Shaping a minibinder against ferredoxin

How can a helical protein grip a surface where acidic side chains lie beside hydrophobic ones and exposed loop backbone? This site on ferredoxin poses that problem: covering nonpolar groups is favorable, but shielding polar groups from water is costly unless they find new partners.

Target sequence: MVKVTIDREGCISCEACWLLCPDFFEQNPNDELSQVTKPYRLGDDPAEGDAPASQEDCVREAADQCPVTVIFVED

Starting 94-residue minibinder: HLSRRNRRLEQRFERMVDFIITLRNRIRRMRREGASYEAVDFVVGLFERMMGKAERLLRENPQLRRLASREHMRMFRQLQRDRIRLRREFDRMQ

Predicted complex (target, then binder):
């Protein structure tokens, strides 16, 4: 399981993360920024989540493909 | 303080413009290389959606027109012109 943090203020809503990893990332409908989906979100914080092993590869791919590098994965 | 918020909005707008430029260049490259209609359509759609988001950010935060760099504002205006041309070129692929 890895911890995932999104610097949402830096997000440009490029859509890559939730297209690559839709179970873990989604668009917040109010501000259009990337957020962690409810099943994986830490508490009520849309910027923080725990990714299980089954999501780890797509989460790392989303972080790698983020054009502004606002997705951080901690082992 | 408003200046911290404005700096973050300025950075976000400028990063959006930089990314949209890469989308324009990607569309042109894909067309030159003979990519399928579906592949080009996907990137054109993203380009159009990102342009809309950048325009909305400016509309909601008009101070950005003065705060964003002259270069990024020039690039953005060019992208608005490119948007029309890219749409015409894509329509001709059918």
């Amino acid at each position: 399981m890895v911890k995932v943090t999104i610097d949402r203020e830096g997000c440009i809503s490029c859509e890559a993360c939730w297209l690559l990893c839709p179970d873990f990332f989604e668009q917040n409908p109010n501000d259009e920024l990337s957020q962690v989906t409810k099943p994986y979100r830490l508490g009520d914080d849309p910027a923080e989540g725990d990714a299980p092993a089954s999501q780890e590869d797509c989460v790392r791919e989303a972080a790698d493909q983020c054009p502004v590098t606002v997705i951080f994965v901690e082992d | 303080h408003l200046s911290r918020r404005n700096r973050r909005l300025e950075q976000r707008f400028e990063r959006m413009v930089d990314f949209i430029i890469t989308l324009r260049n990607r569309i042109r490259r894909m067309r030159r290389e003979g990519a399928s209609y579906e592949a080009v359509d996907f990137v054109v759609g993203l380009f159009e959606r990102m342009m809309g988001k950048a325009e909305r950010l400016l509309r909601e935060n008009p101070q950005l027109r003065r705060l964003a760099s002259r270069e990024h504002m020039r690039m953005f205006r060019q992208l608005q012109r490119d948007r029309i041309r890219l749409r015409r070129e894509f329509d001709r692929m059918q």

All structures and binding outcomes here are computed predictions, untested by experiment.

At the start, the binder's first helix sets Arg8 against target Glu9, and Arg15, Met16 and Phe19 against a patch of target Ile12, Cys14, Pro67 and Val68. Its second helix faces the target loop from Ile12 to Glu15, along with target Leu19 and Glu32. Each round makes substitutions in the parent sequence, the best binder so far, and is judged against it.

1. Would Arg56Glu disrupt binding to the target? Result: Yes, predicted binding is worse. Arg56, on the binder's second helix, forms a salt bridge with target Glu32, and the variant has no reliable placement. Setting one carboxylate opposite another probably turns attraction into repulsion.

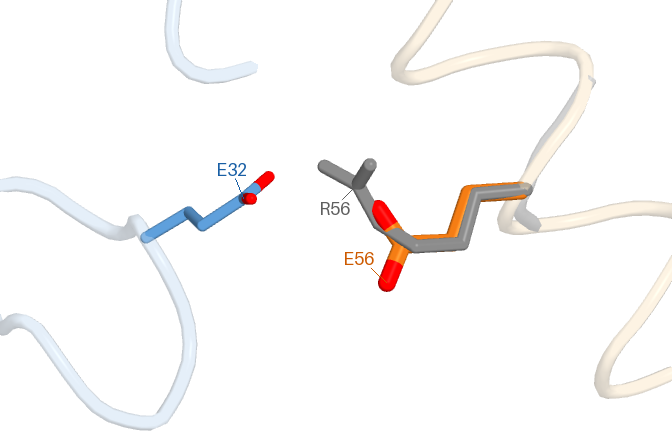
Arg56Glu laid onto the parent's pose near target Glu32, with the old side chain gray, the new one orange and target residues blue. Dashes in these pictures mark polar contacts in a single prediction; the text counts only contacts that most of the models share.

2. True or false: the Phe19Met + Met50Ile variant and the parent sequence bind about equally? Result: False; the variant is predicted to bind worse. Binder Phe19 rests against target Ile12, Cys14 and Pro67, and binder Met50 against target Ile12, Ser13 and Cys14. The variant's pose is uncertain; losing the ring or adding a branch could spoil this fit.

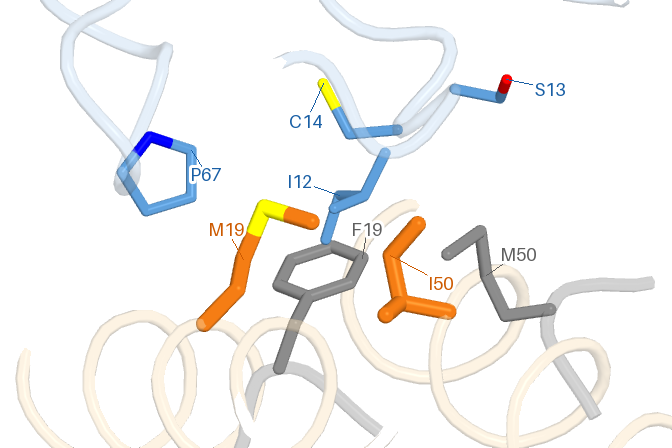
Phe19Met + Met50Ile with target Ile12, Ser13, Cys14 and Pro67.

3. Does Met51Ile + Lys53Arg hurt binding? Result: No, it helps in the prediction, and the variant becomes the parent sequence. Like lysine, binder Arg53 hydrogen-bonds to the backbone of target Ser13 and pairs with Glu15, but it also packs against Glu15 and bridges to target Glu32. Elsewhere, binder Arg8 gains a salt bridge to target Asp7. Arginine's broad charged group plausibly spans the acids better, though Ile51 may contribute despite having, like Met51, no steady target contact.

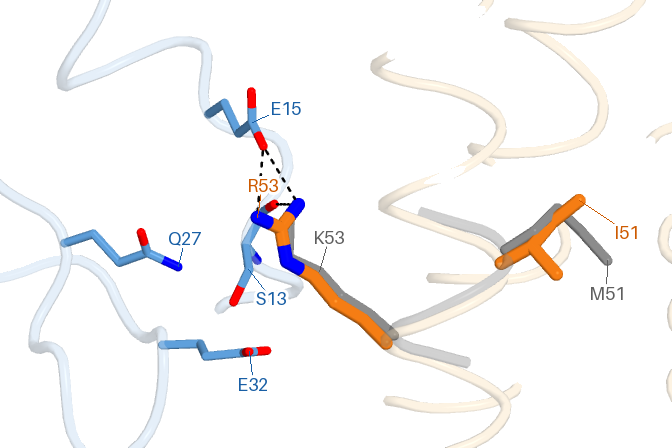
Met51Ile + Lys53Arg with target Ser13, Glu15, Gln27 and Glu32.

4. Does the Arg53Met + Arg56Leu variant still hold onto the target as well as before? Result: No, its predicted hold is far weaker. Neither new side chain can replace the arginines' salt bridges to target Glu15 and Glu32, which may be why no convincing complex emerges.

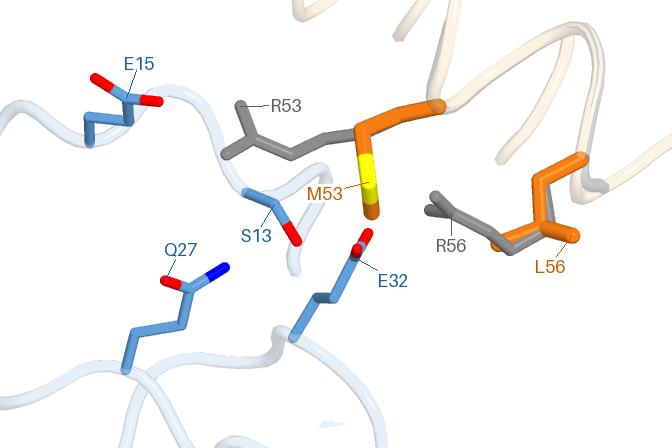
Arg53Met + Arg56Leu laid onto the parent's pose near target Ser13, Glu15 and Glu32.

5. True or false: with Arg8Lys + Met50Trp, the binder no longer binds as well as the parent sequence? Result: True, it is predicted to bind far less well, with no dependable pose. Lysine keeps the charge of binder Arg8 but may not span target Asp7 and Glu9. Tryptophan may also crowd the target loop where flexible Met50 fits.

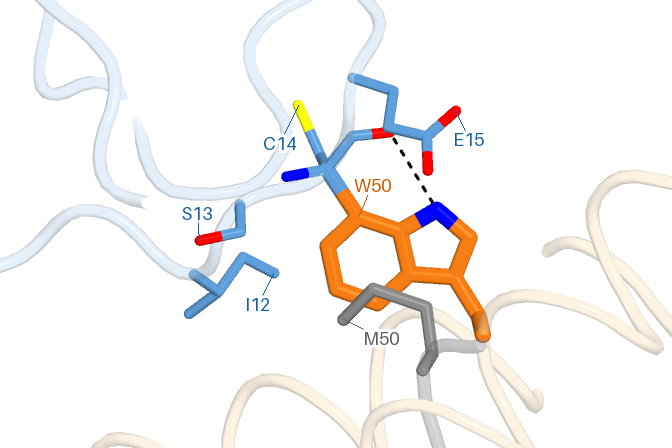
Met50Trp with target Ile12, Ser13, Cys14 and Glu15.

6. Which label fits Arg15Leu + Phe19Val: beneficial, detrimental or neutral? Result: Strongly detrimental to predicted binding. In the parent, Arg15 leans on target Val68 and Phe19 covers the neighboring hydrophobic patch; the variant cannot be placed reliably. Valine may be too short to replace the ring, though leucine's share is unknown.

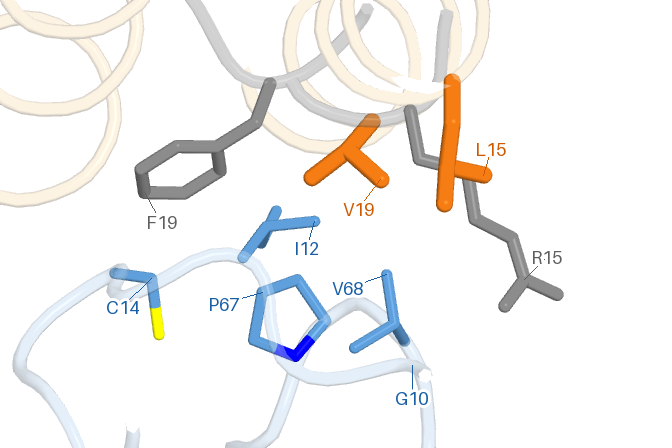
Arg15Leu + Phe19Val with target Ile12, Cys14, Pro67 and Val68.

7. Would Arg12Asp + Met16Val disrupt binding? Result: Yes, modelled binding is badly disrupted and the pose is unresolved. Binder Arg12 grazes target Arg8, Glu9, Cys11, Ile12 and Leu33, while binder Met16 lies against target Ile12. Aspartate might repel Glu9, and valine might fall short of Ile12.

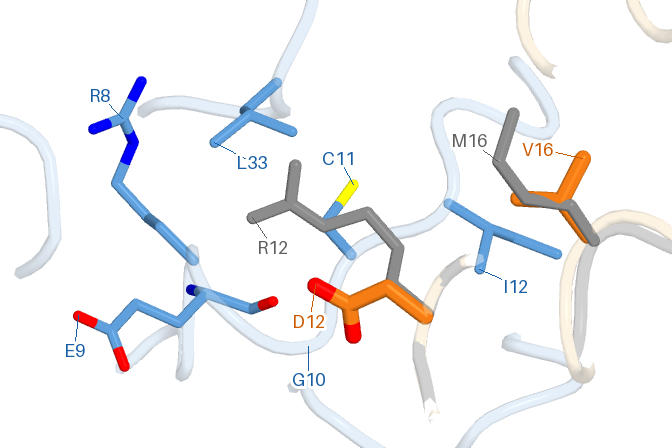
Arg12Asp + Met16Val laid onto the parent's pose near target Glu9, Cys11 and Ile12.

8. True or false: the Met16Tyr + Phe42Tyr variant and the parent sequence bind about equally? Result: False; predicted binding is far worse, with no clear docking position. A rigid ring may not fit where binder Met16 meets target Ile12. Binder Phe42 only brushes target Leu19, but an effect of its added hydroxyl cannot be excluded.

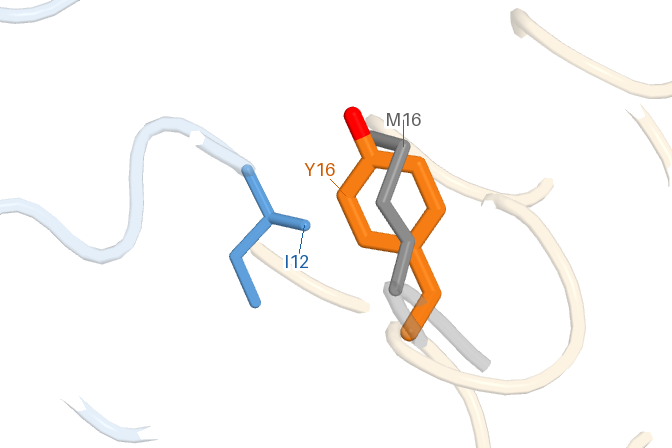
Met16Tyr with target Ile12.

9. Does Arg12Trp hurt binding? Result: Yes, it severely hurts predicted binding. Although binder Arg12 makes only glancing contact around target Glu9 and Cys11, this substitution alone leaves no trustworthy pose. The position seems to need a positive charge, a slender side chain, or both.

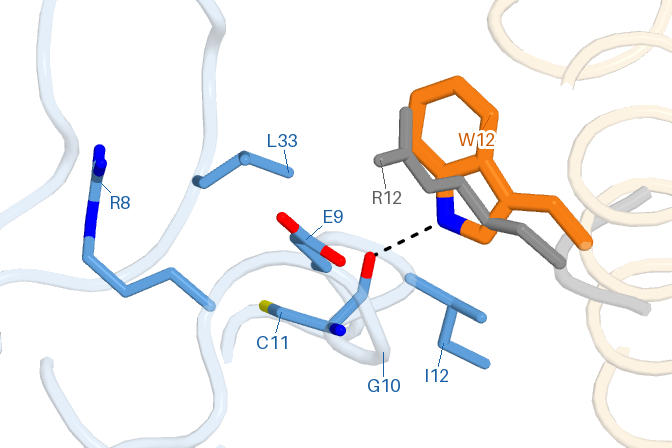
Arg12Trp with target Arg8, Glu9, Cys11, Ile12 and Leu33.

10. Does the Leu46Met + Arg49Tyr variant hold on as well as before? Result: No, it is expected to hold on far less well. Both parent residues engage target Glu15, Leu46 by packing and Arg49 by a salt bridge. The variant's placement is uncertain, and the lost charge is a likely cause, though it is not tested alone.

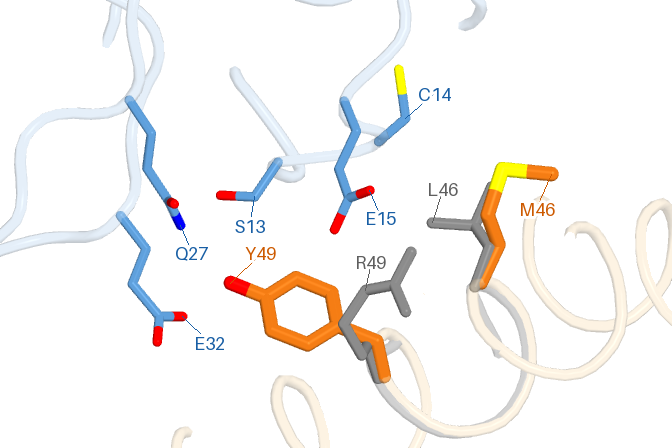
Leu46Met + Arg49Tyr laid onto the parent's pose near target Cys14 and Glu15.

11. True or false: with Arg8Val + Arg53Ile, the binder no longer matches the parent sequence? Result: True, computed binding is far weaker, without a credible pose. Binder Arg8 pairs with target Asp7 and Glu9, and binder Arg53 with target Glu15 and Glu32. Branched hydrocarbons presumably leave both acidic regions short of partners.

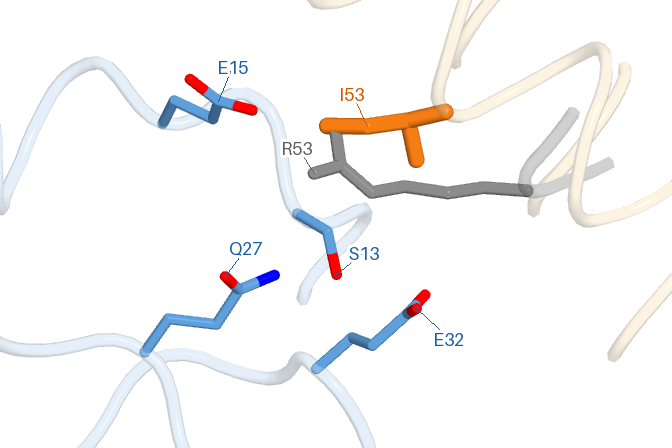
Arg53Ile with target Ser13, Glu15, Gln27 and Glu32.

12. Is Phe42Arg beneficial, detrimental or neutral? Result: Neutral for predicted binding, so the parent sequence keeps Phe42. This second-helix ring only skims target Leu19, and arginine finds no lasting contact, suggesting that the position contributes little.

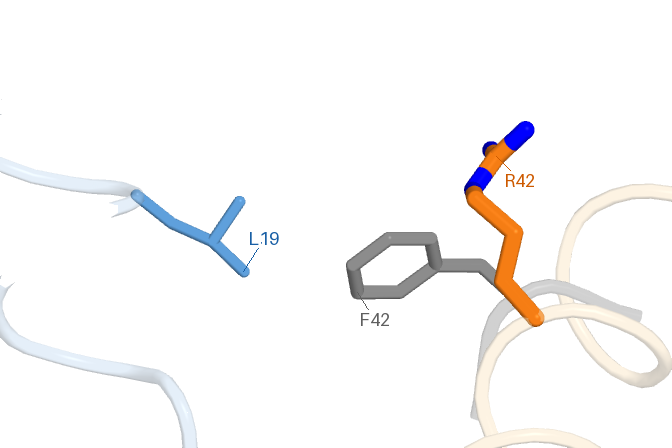
Phe42Arg with target Leu19.

13. Would Phe19Met + Arg53Thr disrupt binding? Result: Yes, predicted binding falls sharply, and no reliable complex appears. The binder gives up its ring against target Ile12, Cys14 and Pro67, while threonine lacks arginine's reach and charge for target Glu15 and Glu32. Either loss could matter.

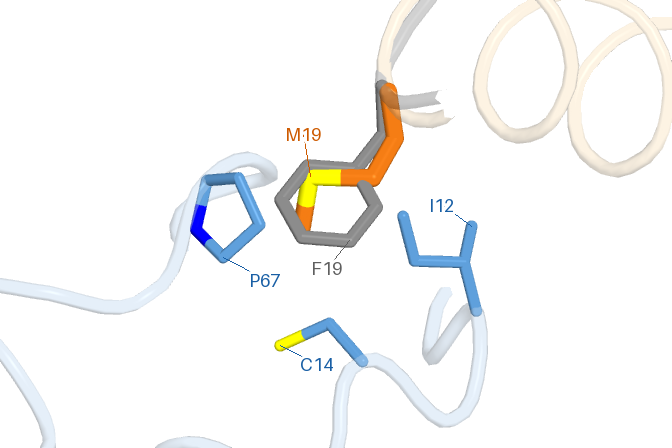
Phe19Met laid onto the parent's pose near target Ile12, Cys14 and Pro67.

14. True or false: the Arg12Lys + Arg15Asp variant and the parent sequence bind about equally? Result: False; the variant is predicted to bind better and is carried forward. Where arginine touches lightly, binder Lys12 hydrogen-bonds to the backbone of target Glu9 and Cys11. Binder Asp15 keeps the contact with target Val68, while binder Met50 and Arg53 stop packing against target Ser13 and Glu15, respectively. Lysine's compact ammonium group may suit the backbone carbonyls, but neither substitution is isolated.

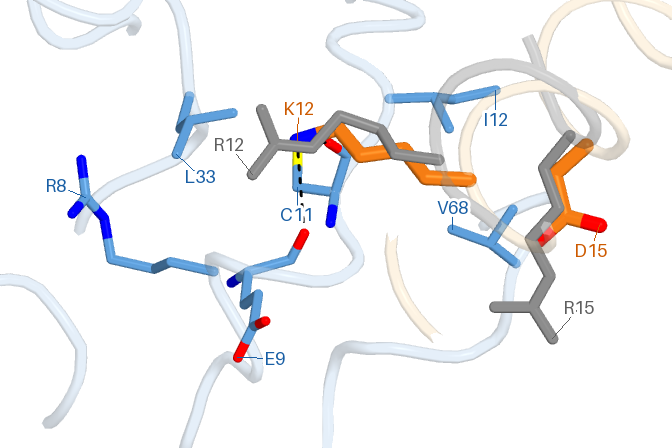
Arg12Lys + Arg15Asp with target Glu9, Cys11 and Val68.

15. Does Arg8Leu + Leu46Val hurt binding? Result: Yes, it hurts modelled binding. Binder Leu8 loses arginine's salt bridges to target Asp7 and Glu9 and merely grazes Glu9. Binder Val46 only brushes target Cys14 and Glu15, whereas leucine sits against Glu15. Lost charge and shorter reach may both contribute.

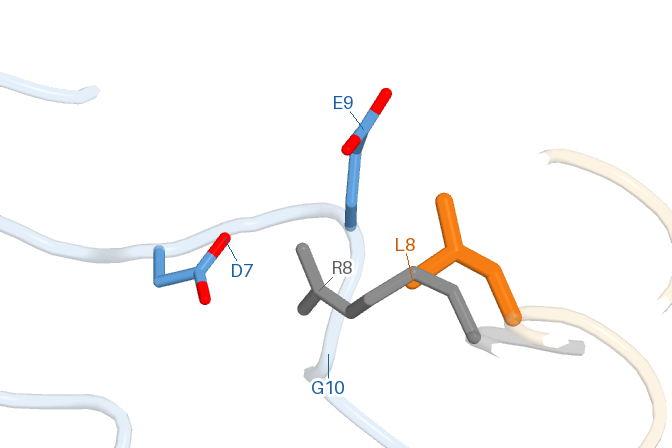
Arg8Leu with target Asp7, Glu9 and Gly10.

16. Does the Lys12Arg + Arg49Ile variant hold on as well as before? Result: No, its predicted hold is far poorer and its pose uncertain. The substitutions remove the lysine that bonds to the backbone of target Glu9 and Cys11, and an arginine that pairs with target Glu15. Since earlier parents dock with Arg12, the lost salt bridge is a plausible suspect.

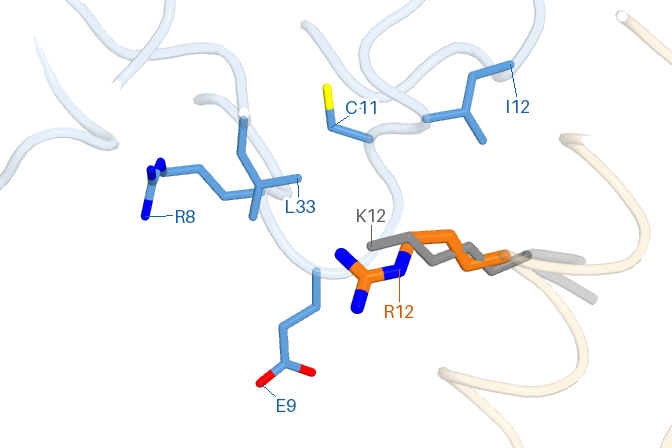
Lys12Arg with target Glu9, Cys11 and Ile12.

17. True or false: with Phe90Ala, the binder no longer binds as well as the parent sequence? Result: False; it is predicted to bind better, and Ala90 joins the parent sequence. Neither side chain at this fourth-helix position steadily touches the target, so the contacts do not explain the gain.

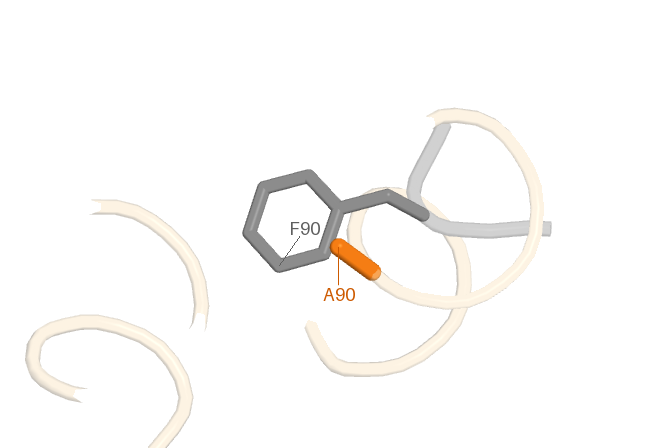
Phe90Ala, with no target residue near enough to draw.

18. Which label fits Leu46Tyr + Arg53Leu: beneficial, detrimental or neutral? Result: Strongly detrimental in the prediction. Binder Tyr46 keeps the packing against target Glu15 and adds packing and a backbone hydrogen bond at Cys14. Binder Leu53, however, only rests against target Glu32, losing arginine's salt bridges and its hydrogen bond to target Ser13. Those losses seem to outweigh anything tyrosine offers.

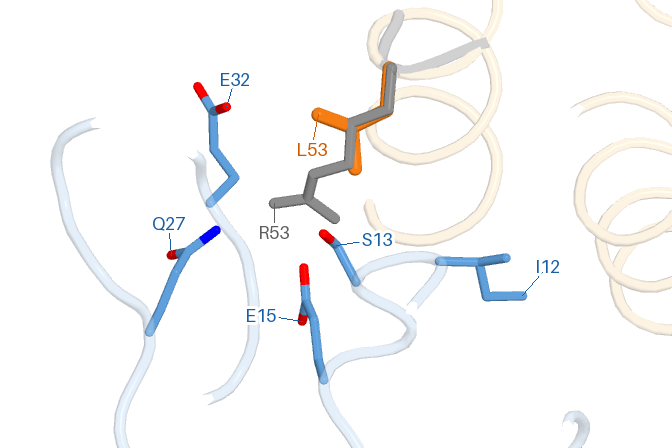
Arg53Leu with target Ser13, Glu15 and Glu32.

19. Would Asp18Asn disrupt binding? Result: No, predicted binding looks undisturbed, and the parent sequence keeps Asp18. Neither residue at this first-helix position makes persistent contact with the target, which probably makes the charge dispensable.

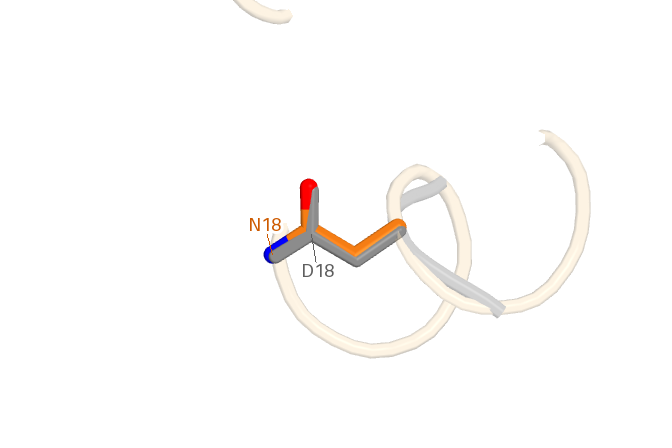
Asp18Asn, with no target residue near enough to draw.

The best design overall comes from round 17 and carries Arg12Lys + Arg15Asp + Met51Ile + Lys53Arg + Phe90Ala. Its interface is modelled with confidence, and its predicted binding is far better than that of the start.

Final sequence: HLSRRNRRLEQKFEDMVDFIITLRNRIRRMRREGASYEAVDFVVGLFERMIGRAERLLRENPQLRRLASREHMRMFRQLQRDRIRLRREADRMQ

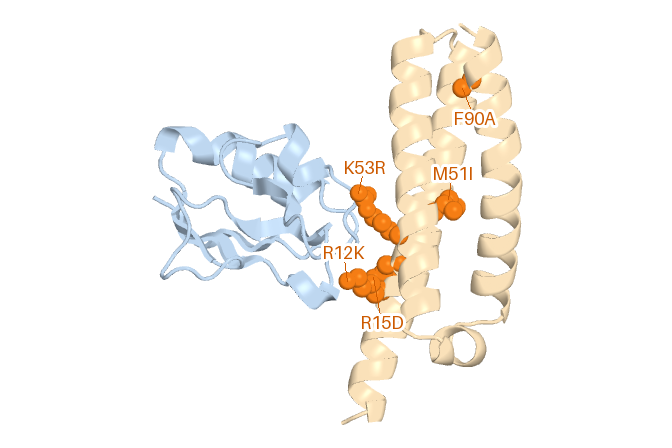
The final complex, with the target pale blue, the binder pale orange and side chains that differ from the start as orange spheres.

What, then, does this target want? The predictions favor long, positive side chains facing its acids: binder Arg8 at target Asp7 and Glu9, Arg49 at target Glu15, Arg56 at target Glu32, and Arg53 between target Glu15 and Glu32. They also favor hydrogen bonds to the target backbone, from binder Arg53 and from Lys12, which is tested together with Asp15.

For packing, they favor an aromatic ring at binder position 19, flexible methionines at 16 and 50 around target Ile12, and leucine at 46 against target Glu15, although this evidence comes from paired substitutions. Binder positions 18 and 42 each tolerate the one substitution tested alone, and Ala90 helps without a steady contact.

The predictions argue most directly against an acid at binder position 56 and tryptophan at 12. Paired substitutions also warn against neutralizing the salt-bridging arginines, shortening the packing residues, or putting large rings at 16 and 50.